Minibinder variants against FecA

The target was FecA, the outer-membrane Fe(3+) dicitrate transport protein of Enterobacteriaceae. Its site consisted of β-strands and neighbouring loops, with an exposed backbone edge beside a largely hydrophobic face.

Target sequence (possibly one domain of the protein): MTSATLTPTLDNVSVYASYAYVNAEIREKGDTYGNQVPFSPKHKGTLGVDYKLGSWTFNLNSDFQSSQFADNANTVKESADGSTGRIPGFMLWGASVAYDFGPQMADLNLAFGVKNIFDQDYFIRSYDDNNKGIYAGQPRTLYMQGALKF

Starting binder, 73 residues: EPLQIRREFDENGKATKEITYKREVDEDGNVTVTITEYEGDDLPDNRDQLEYFALFLQLAAEALAEAARLAAQ

Co-folded model of the target and the binder:
């Protein structure tokens, strides 16, 4: 995990980033020896910037990962039920703005944001009851958030 | 105790998910964080994006009024 904070001339700016590389291979004897372990993308990461201006906080962020396989055979072509096939990678962007009303207002913080700004199609793995498999990720999603401290 | 509520909306402003974060500290100092998610038909209400924004404004106004009342004591 790698993160960074900018120098004093931009004290209101925070930059963060993380990156992981995983090369997991099947080592059990058999036809799949040396294949990539399923659901183990080689590249994953996040990056983002926070900018504070008085009571306002602005954020721009991204989450990304590379493609991965859904079975030990490393099947490339997607099956009709979605249990096999290469799952494409993605790079998602989000942004938000928040306002802090301060301690006199119980530290009320209101925020508005968007996930998946570019409305990219992507897939996730789910382990719900009876719903083991691959599902579509959230499309462009708007949100509002409120927080209080007392 | 801190309380945080987030509601998500589709591009038409329809509510799709609500997430509540609550942090509690018990008598022994143990911290419990409870995250509750509501989706689809499980949402507490069907306020759309504009209605939810109006609710946020109302809550902010009520908080300001209460702070003013306490300061006058």

The consequences of every replacement were judged from predicted complexes, so all structures and outcomes were computed rather than measured.

At the start, the binder's first strand paired with the target through backbone hydrogen bonds, from binder Leu3, Ile5, Arg7 and Phe9 to target Leu148, Gly146, Met144 and Leu142, respectively. The binder's helix lay against the hydrophobic face. Each design was made from the best one so far, called the parent, and compared with it. Replaced residues always belong to the binder.

1. With methionine in place of Phe9 and valine in place of Leu64, the design ended up a far weaker predicted binder. In the parent, Phe9 on the first strand had rested against target Leu142, Tyr143 and Met144, and Leu64 on the helix against target Met105. The variant could not be placed reliably on the target, so its contacts were unknown, and the loss could not be assigned to either replacement. The starting design remained the parent.

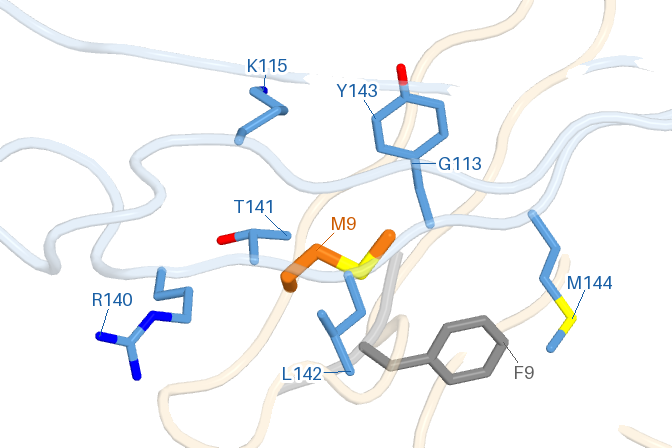
Methionine (orange) in place of binder Phe9 (gray), overlaid on the parent's pose, with target residues including Leu142, Tyr143 and Met144 in blue. These views use one predicted model apiece and draw its polar contacts as dashes; a bond that most other predictions lack is treated as absent in the text.

2. Set against the parent, the design with phenylalanine in place of Glu8 and isoleucine in place of Leu64 was predicted to bind more weakly. Glu8, on the first strand, had made a salt bridge with target Lys115 and a hydrogen bond to target Gln138. Phenylalanine could supply neither, a plausible cost, although no dependable complex emerged and the helix replacement may have contributed. Neither was kept.

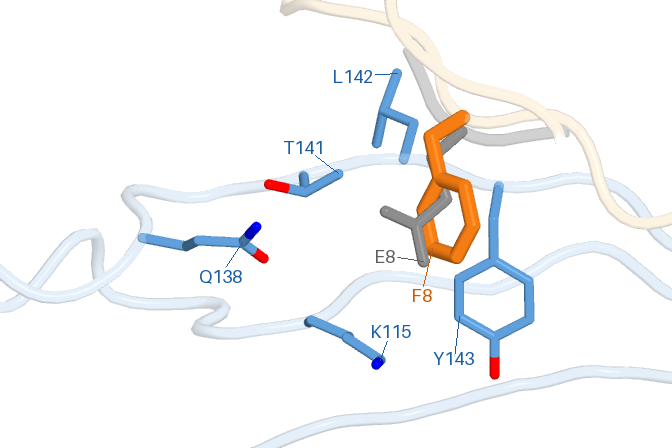
Phenylalanine in place of binder Glu8, near target Lys115, Gln138, Thr141 and Tyr143.

3. With tyrosine in place of Arg6 and valine in place of Arg7, computed affinity appeared higher than the parent's. On the first strand, Tyr6 lay against target Tyr143 and Gln145 as arginine had, but hydrogen-bonded to target Lys115 instead of Gln145. Val7 kept the backbone bond to target Met144, and binder Leu59 gained contact with target Leu108, Gly146 and Leu148, although some first-strand contacts were lost. Removing positive charge near a lysine may have helped, as may valine's preference for strands, but the two were not separated. This design became the parent.

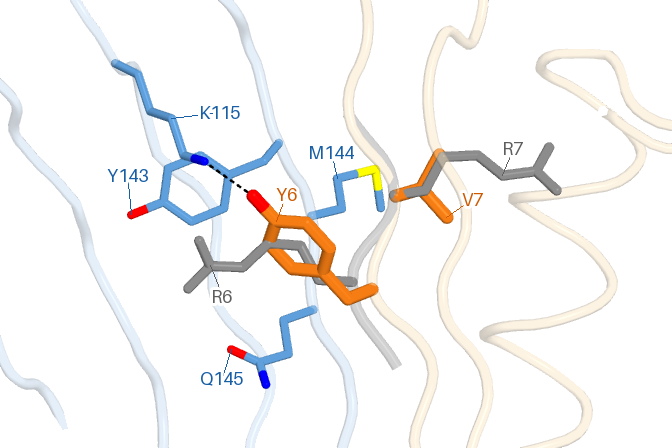
Tyrosine and valine in place of binder Arg6 and Arg7, with target Lys115, Tyr143, Met144 and Gln145.

4. Tyrosine in place of Phe9, with proline in place of Leu64, was about neutral for predicted binding. Tyr9 preserved the backbone bond and the packing against target Leu142 and Met144, as suited a similar ring. Pro64 gave up target Met105 and only grazed target Gln104. Proline usually disturbs a helix, but contacts elsewhere were both gained and lost, with no clear net cost. The parent was retained.

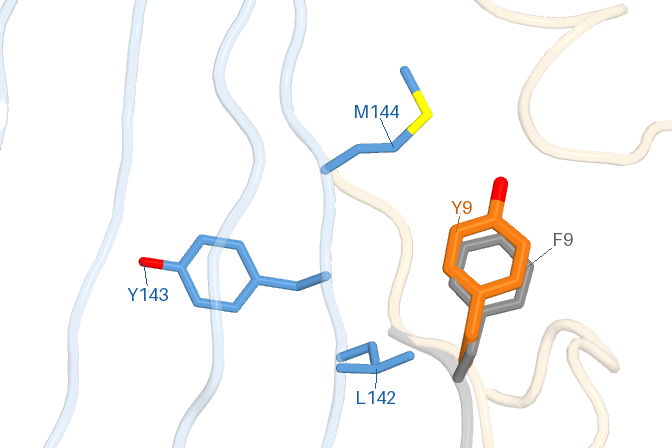
Tyrosine in place of binder Phe9, beside target Leu142, Tyr143 and Met144.

5. Given histidine in place of Gln4 and aspartate in place of Glu11, the design was modelled as binding much like the parent. His4, on the first strand, still touched target Ala147 and added packing and a hydrogen bond with target Gln145. In the following loop, Asp11 kept both the salt bridge to target Arg140 and the proximity to like-charged target Asp119. The extra hydrogen bond brought no evident benefit, and neither replacement was kept.

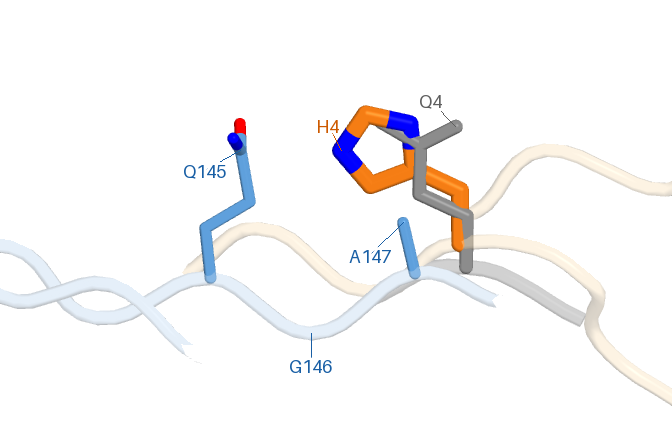
Histidine in place of binder Gln4, beside target Gln145, Gly146 and Ala147.

6. Compared with the parent, the design with serine in place of Ile5 and methionine in place of Val7 bound far more weakly in the prediction. These positions had bonded to the backbone of target Gly146 and Met144, and the variant had no trustworthy placement. Losing two β-branched side chains, which favor an extended backbone, may have undermined the pairing strand. The parent stood.

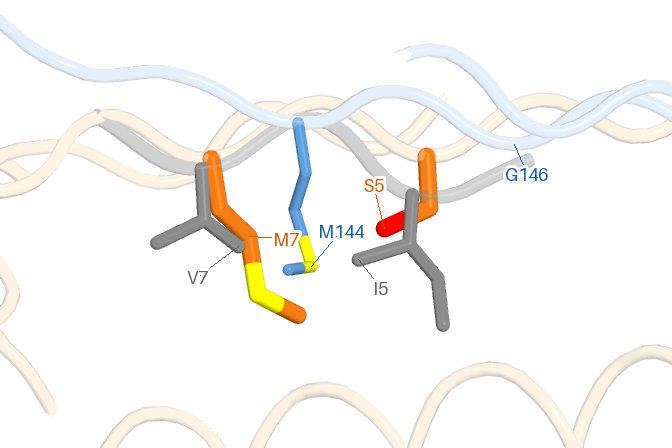
Serine and methionine in place of binder Ile5 and Val7, with target Met144 and Gly146.

7. With arginine in place of Asp10, predicted affinity appeared far lower. This loop residue had only brushed target Leu142, and the variant's position on the target was uncertain, so contacts did not explain the result. Aspartate often stabilizes tight turns, and it may have shaped the loop after the pairing strand. Asp10 was retained.

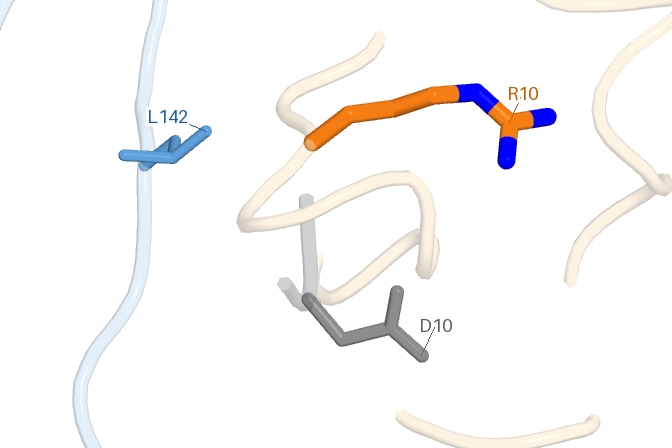
Arginine in place of binder Asp10, overlaid on the parent's pose near target Leu142.

8. Glutamine in place of Phe9, with leucine in place of Ala67, was a loss for modelled binding. Gln9 held the backbone bond to target Leu142 but lost the side-chain packing there and on target Met144. On the helix, Leu67 touched target Ala106 where alanine had touched target Gln104. A polar amide probably suited the hydrophobic patch less well than a ring, although its effect was not isolated. Both replacements were dropped.

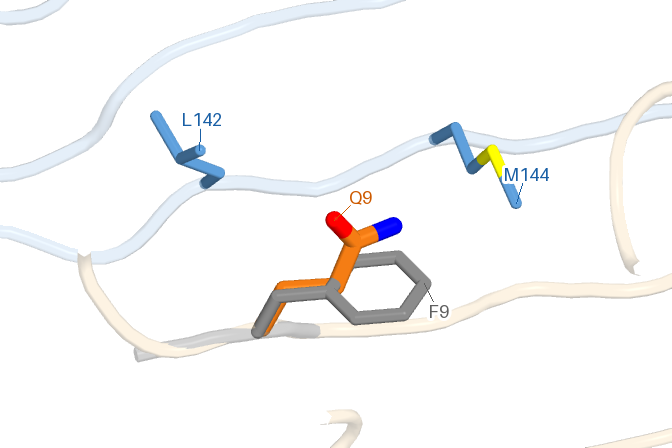
Glutamine in place of binder Phe9, with target Leu142 and Met144.

9. With methionine in place of Phe9 and tryptophan in place of Glu66, predicted binding ended up about level with the parent's. Met9 covered target Leu142 and Met144 and also reached Tyr143. On the helix, Trp66 kept contact with target Ala106 and added target Phe150. Methionine was thus tolerated here, whereas design 1 had carried it with a different parent and a different second replacement; tryptophan might also have offset a cost. The parent was unchanged.

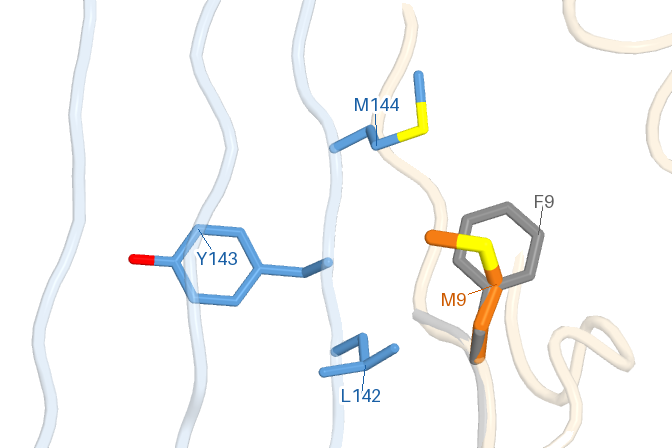
Methionine in place of binder Phe9, beside target Leu142, Tyr143 and Met144.

10. Against the parent, the design with glutamine in place of Ile5 and phenylalanine in place of Val7 was expected to bind more weakly. Both backbone bonds survived, and Phe7 added packing against target Met144. However, binder Phe9 stopped packing against target Leu142, and binder Leu59 left target Leu108. The new ring may have crowded its neighbours, or glutamine may have supported the strand less well. Neither was carried forward.

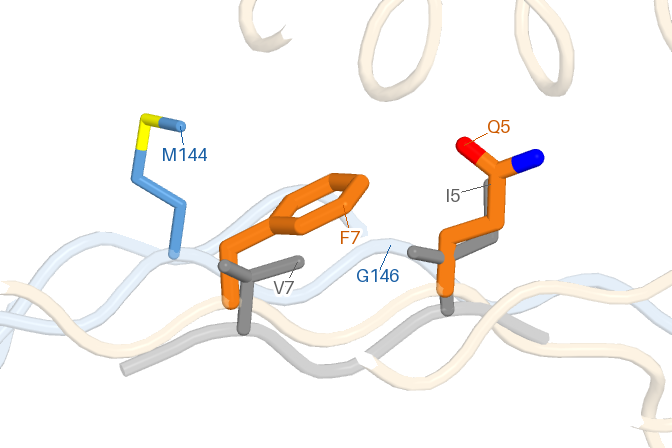
Glutamine and phenylalanine in place of binder Ile5 and Val7, with target Met144 and Gly146.

11. With isoleucine in place of Val7 and proline in place of Asp10, computed affinity seemed far lower. No reliable complex showed whether the backbone bond from position 7 to target Met144 survived. Isoleucine was the milder change, and design 7 had shown sensitivity to losing Asp10, so the loop replacement was the likelier, though unproven, cause. The parent stood.

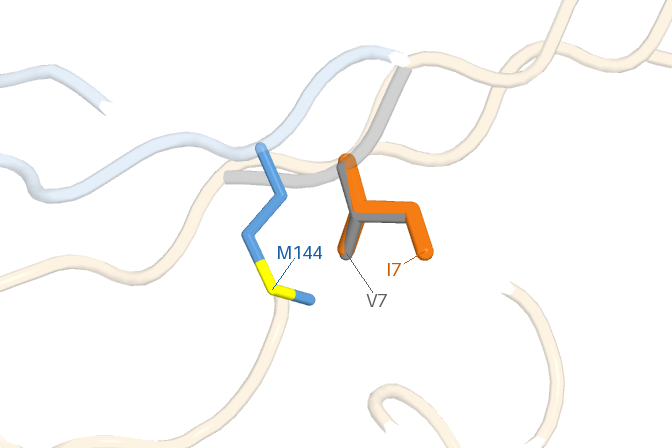
Isoleucine in place of binder Val7, beside target Met144.

12. Arginine in place of both Ile5 and Phe56 was a large loss for predicted binding. Ile5 had paired with target Gly146, while Phe56 on the helix had covered target Leu110, Met144, Gln145 and Gly146. The variant could not be positioned with confidence. Burying charged groups against this mostly nonpolar surface was probably costly, and neither was kept.

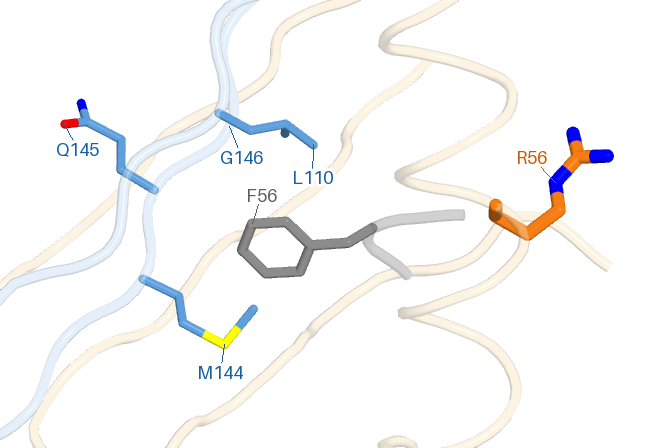
Arginine in place of binder Phe56, overlaid on the parent's pose, with target Leu110, Met144, Gln145 and Gly146.

13. Given glycine in place of Glu1 and valine in place of Phe56, the design ended up a stronger predicted binder. Glu1 had made no consistent contact, whereas Gly1 formed a backbone hydrogen bond with target Phe150, extending the strand pairing. The smaller Val56 touched target Leu108 and Gly146, giving up the ring's other contacts. Binder Leu3 gained packing against target Leu148 and binder Phe9 against target Tyr143, while binder Leu59 lost some contacts. Longer pairing, reduced bulk on the helix, or both could have accounted for the gain. This design became the parent.

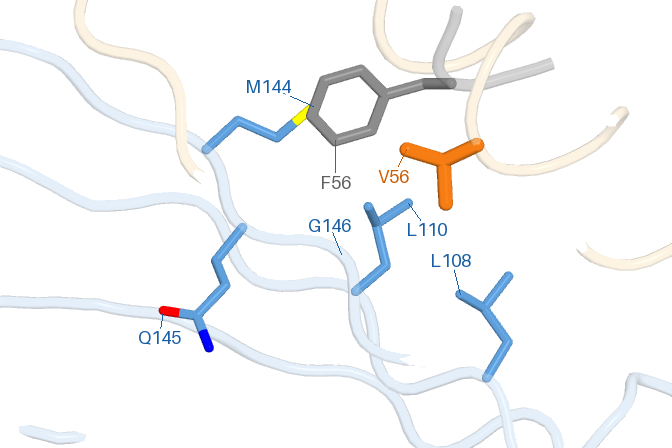
Valine in place of binder Phe56, with target Leu108, Leu110, Met144 and Gly146.

14. Relative to the parent, the design with valine in place of Ile5 was computed to bind more weakly. The backbone bond to target Gly146 persisted, but that between binder Gly1 and target Phe150 disappeared. Since valine also favors strands, isoleucine's extra carbon probably mattered for seating this one. Ile5 stayed.

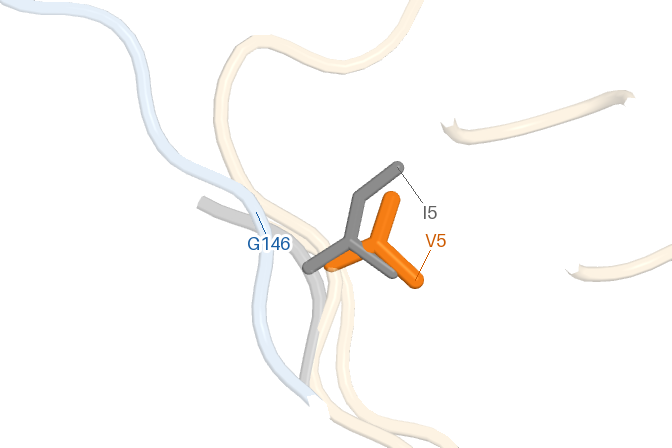
Valine in place of binder Ile5, beside target Gly146.

15. With tryptophan in place of Tyr6, predicted affinity appeared about the same. Trp6 lost the hydrogen bond to target Lys115, stayed against target Tyr143 and added target Gln145. Broader packing may have balanced the missing polar contact. Tyr6 was retained.

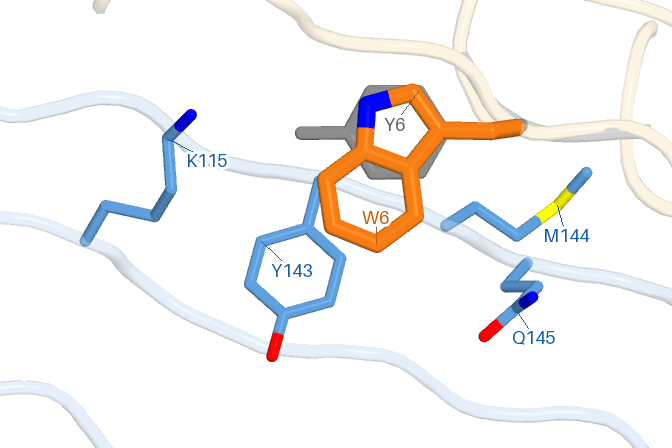
Tryptophan in place of binder Tyr6, with target Lys115, Tyr143 and Gln145.

16. Alanine in place of Leu64 was a gain for modelled binding. Ala64 touched the same target loop residues as leucine had: Gln104, Met105 and Ala106. Elsewhere on the helix, binder Phe53 gained target Phe112 and binder Leu57 gained target Phe101 and Met105, although binder Val56 lost target Gly146. A small, helix-favoring residue probably let the helix settle better against the target. This design became the parent.

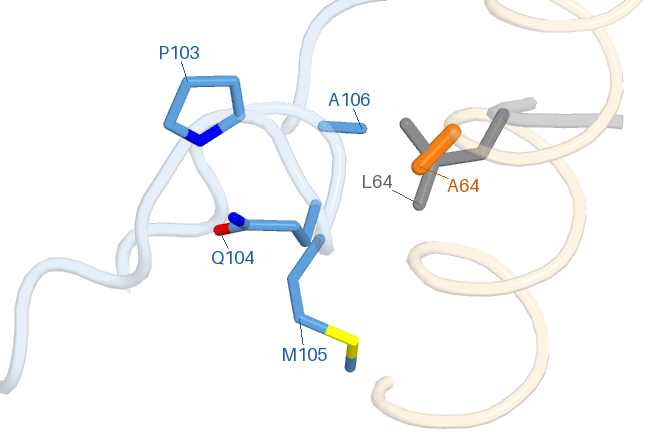
Alanine in place of binder Leu64, with target Pro103, Gln104, Met105 and Ala106.

17. With phenylalanine in place of Val7 and tryptophan in place of Ala63, the design ended up a far weaker binder in the prediction. As in design 10, Phe7 reached target Met144 while binder Phe9 lost packing, here against target Leu142 and Tyr143. On the helix, Ala63 had touched target Phe150, but Trp63 found no stable contact, and binder Gly1 lost its bond to that residue. Excess bulk at either position may have been responsible. Neither replacement was kept.

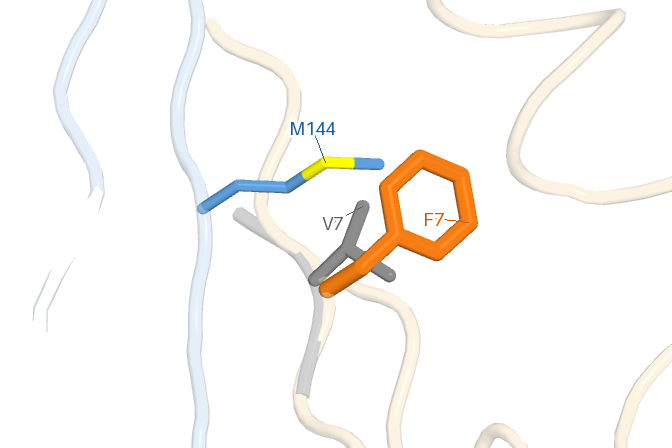
Phenylalanine in place of binder Val7, beside target Met144.

18. Set against the parent, the design with leucine in place of Phe9 was predicted to bind far more weakly. Leu9 kept its backbone bond and packing with target Leu142 but did not reach target Tyr143 or Met144. More distant contacts also went, including the bond from binder Gly1 to target Phe150. Hydrophobicity alone seemed insufficient, since the tyrosine and methionine tolerated in designs 4 and 9 had both reached target Met144. Phe9 stayed.

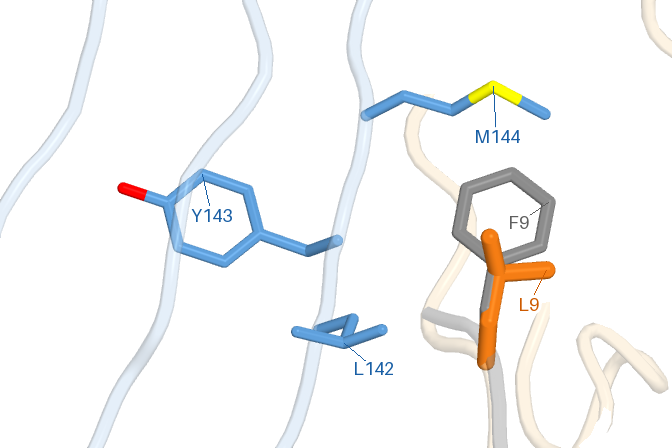
Leucine in place of binder Phe9, with target Leu142, Tyr143 and Met144.

19. With tyrosine in place of Ala61, computed affinity seemed essentially unchanged. Either side chain on the helix touched target Met105, and binder Phe53 gained contact with target Met144. The larger ring found no additional partner, and the parent was retained.

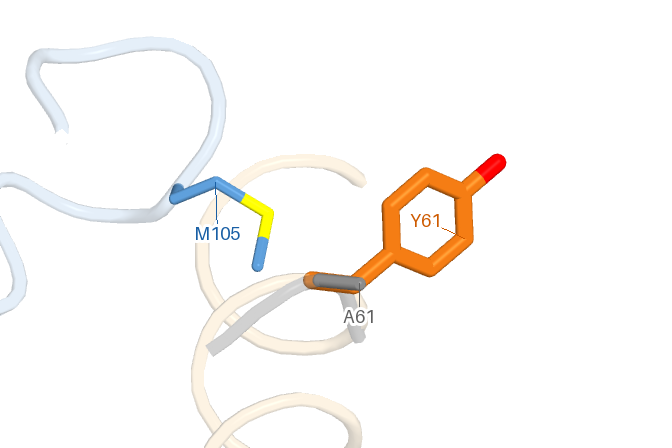
Tyrosine in place of binder Ala61, beside target Met105.

Design 16 was the best overall, with a confidently modelled interface and far better predicted binding than the start. It carried Gly1, Tyr6, Val7, Val56 and Ala64.

Final sequence: GPLQIYVEFDENGKATKEITYKREVDEDGNVTVTITEYEGDDLPDNRDQLEYFALVLQLAAEAAAEAARLAAQ

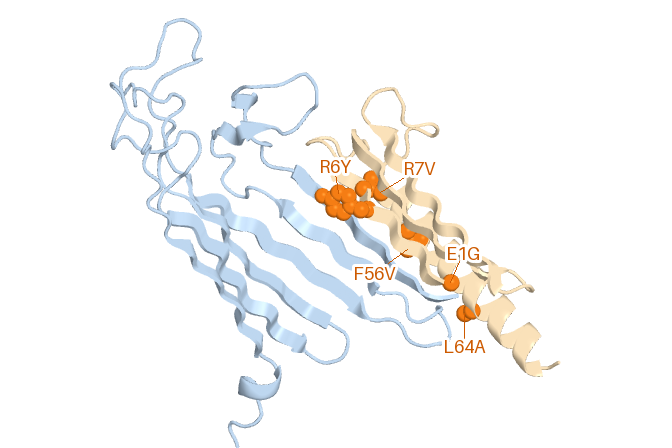
The final complex, with the target in pale blue, the binder in pale orange and side chains differing from the start as orange spheres.

The predictions favored a binder strand paired along the target's edge from Phe150 to Leu142, through the backbone of binder positions 1, 3, 5, 7 and 9. Isoleucine did best at position 5, and position 9 appeared to need a nonpolar side chain or aromatic ring able to span target Leu142 and Met144. An aromatic residue at 6 and valine at 7 suited the strand, although they arrived together. The best design also kept Glu8 opposite target Lys115, and Asp10 in the adjoining loop.

On the helix, the predictions favored hydrophobic contact from Tyr52, Phe53 and Leu57, with compact residues nearby: alanine at 64 and, jointly with Gly1, valine at 56. They argued against shortening Ile5, replacing Asp10 or putting leucine at 9. On evidence from paired replacements only, they also disfavored polar or charged side chains at 5 and 56, glutamine at 9, loss of the acid at 8, and large rings at 7 and 63.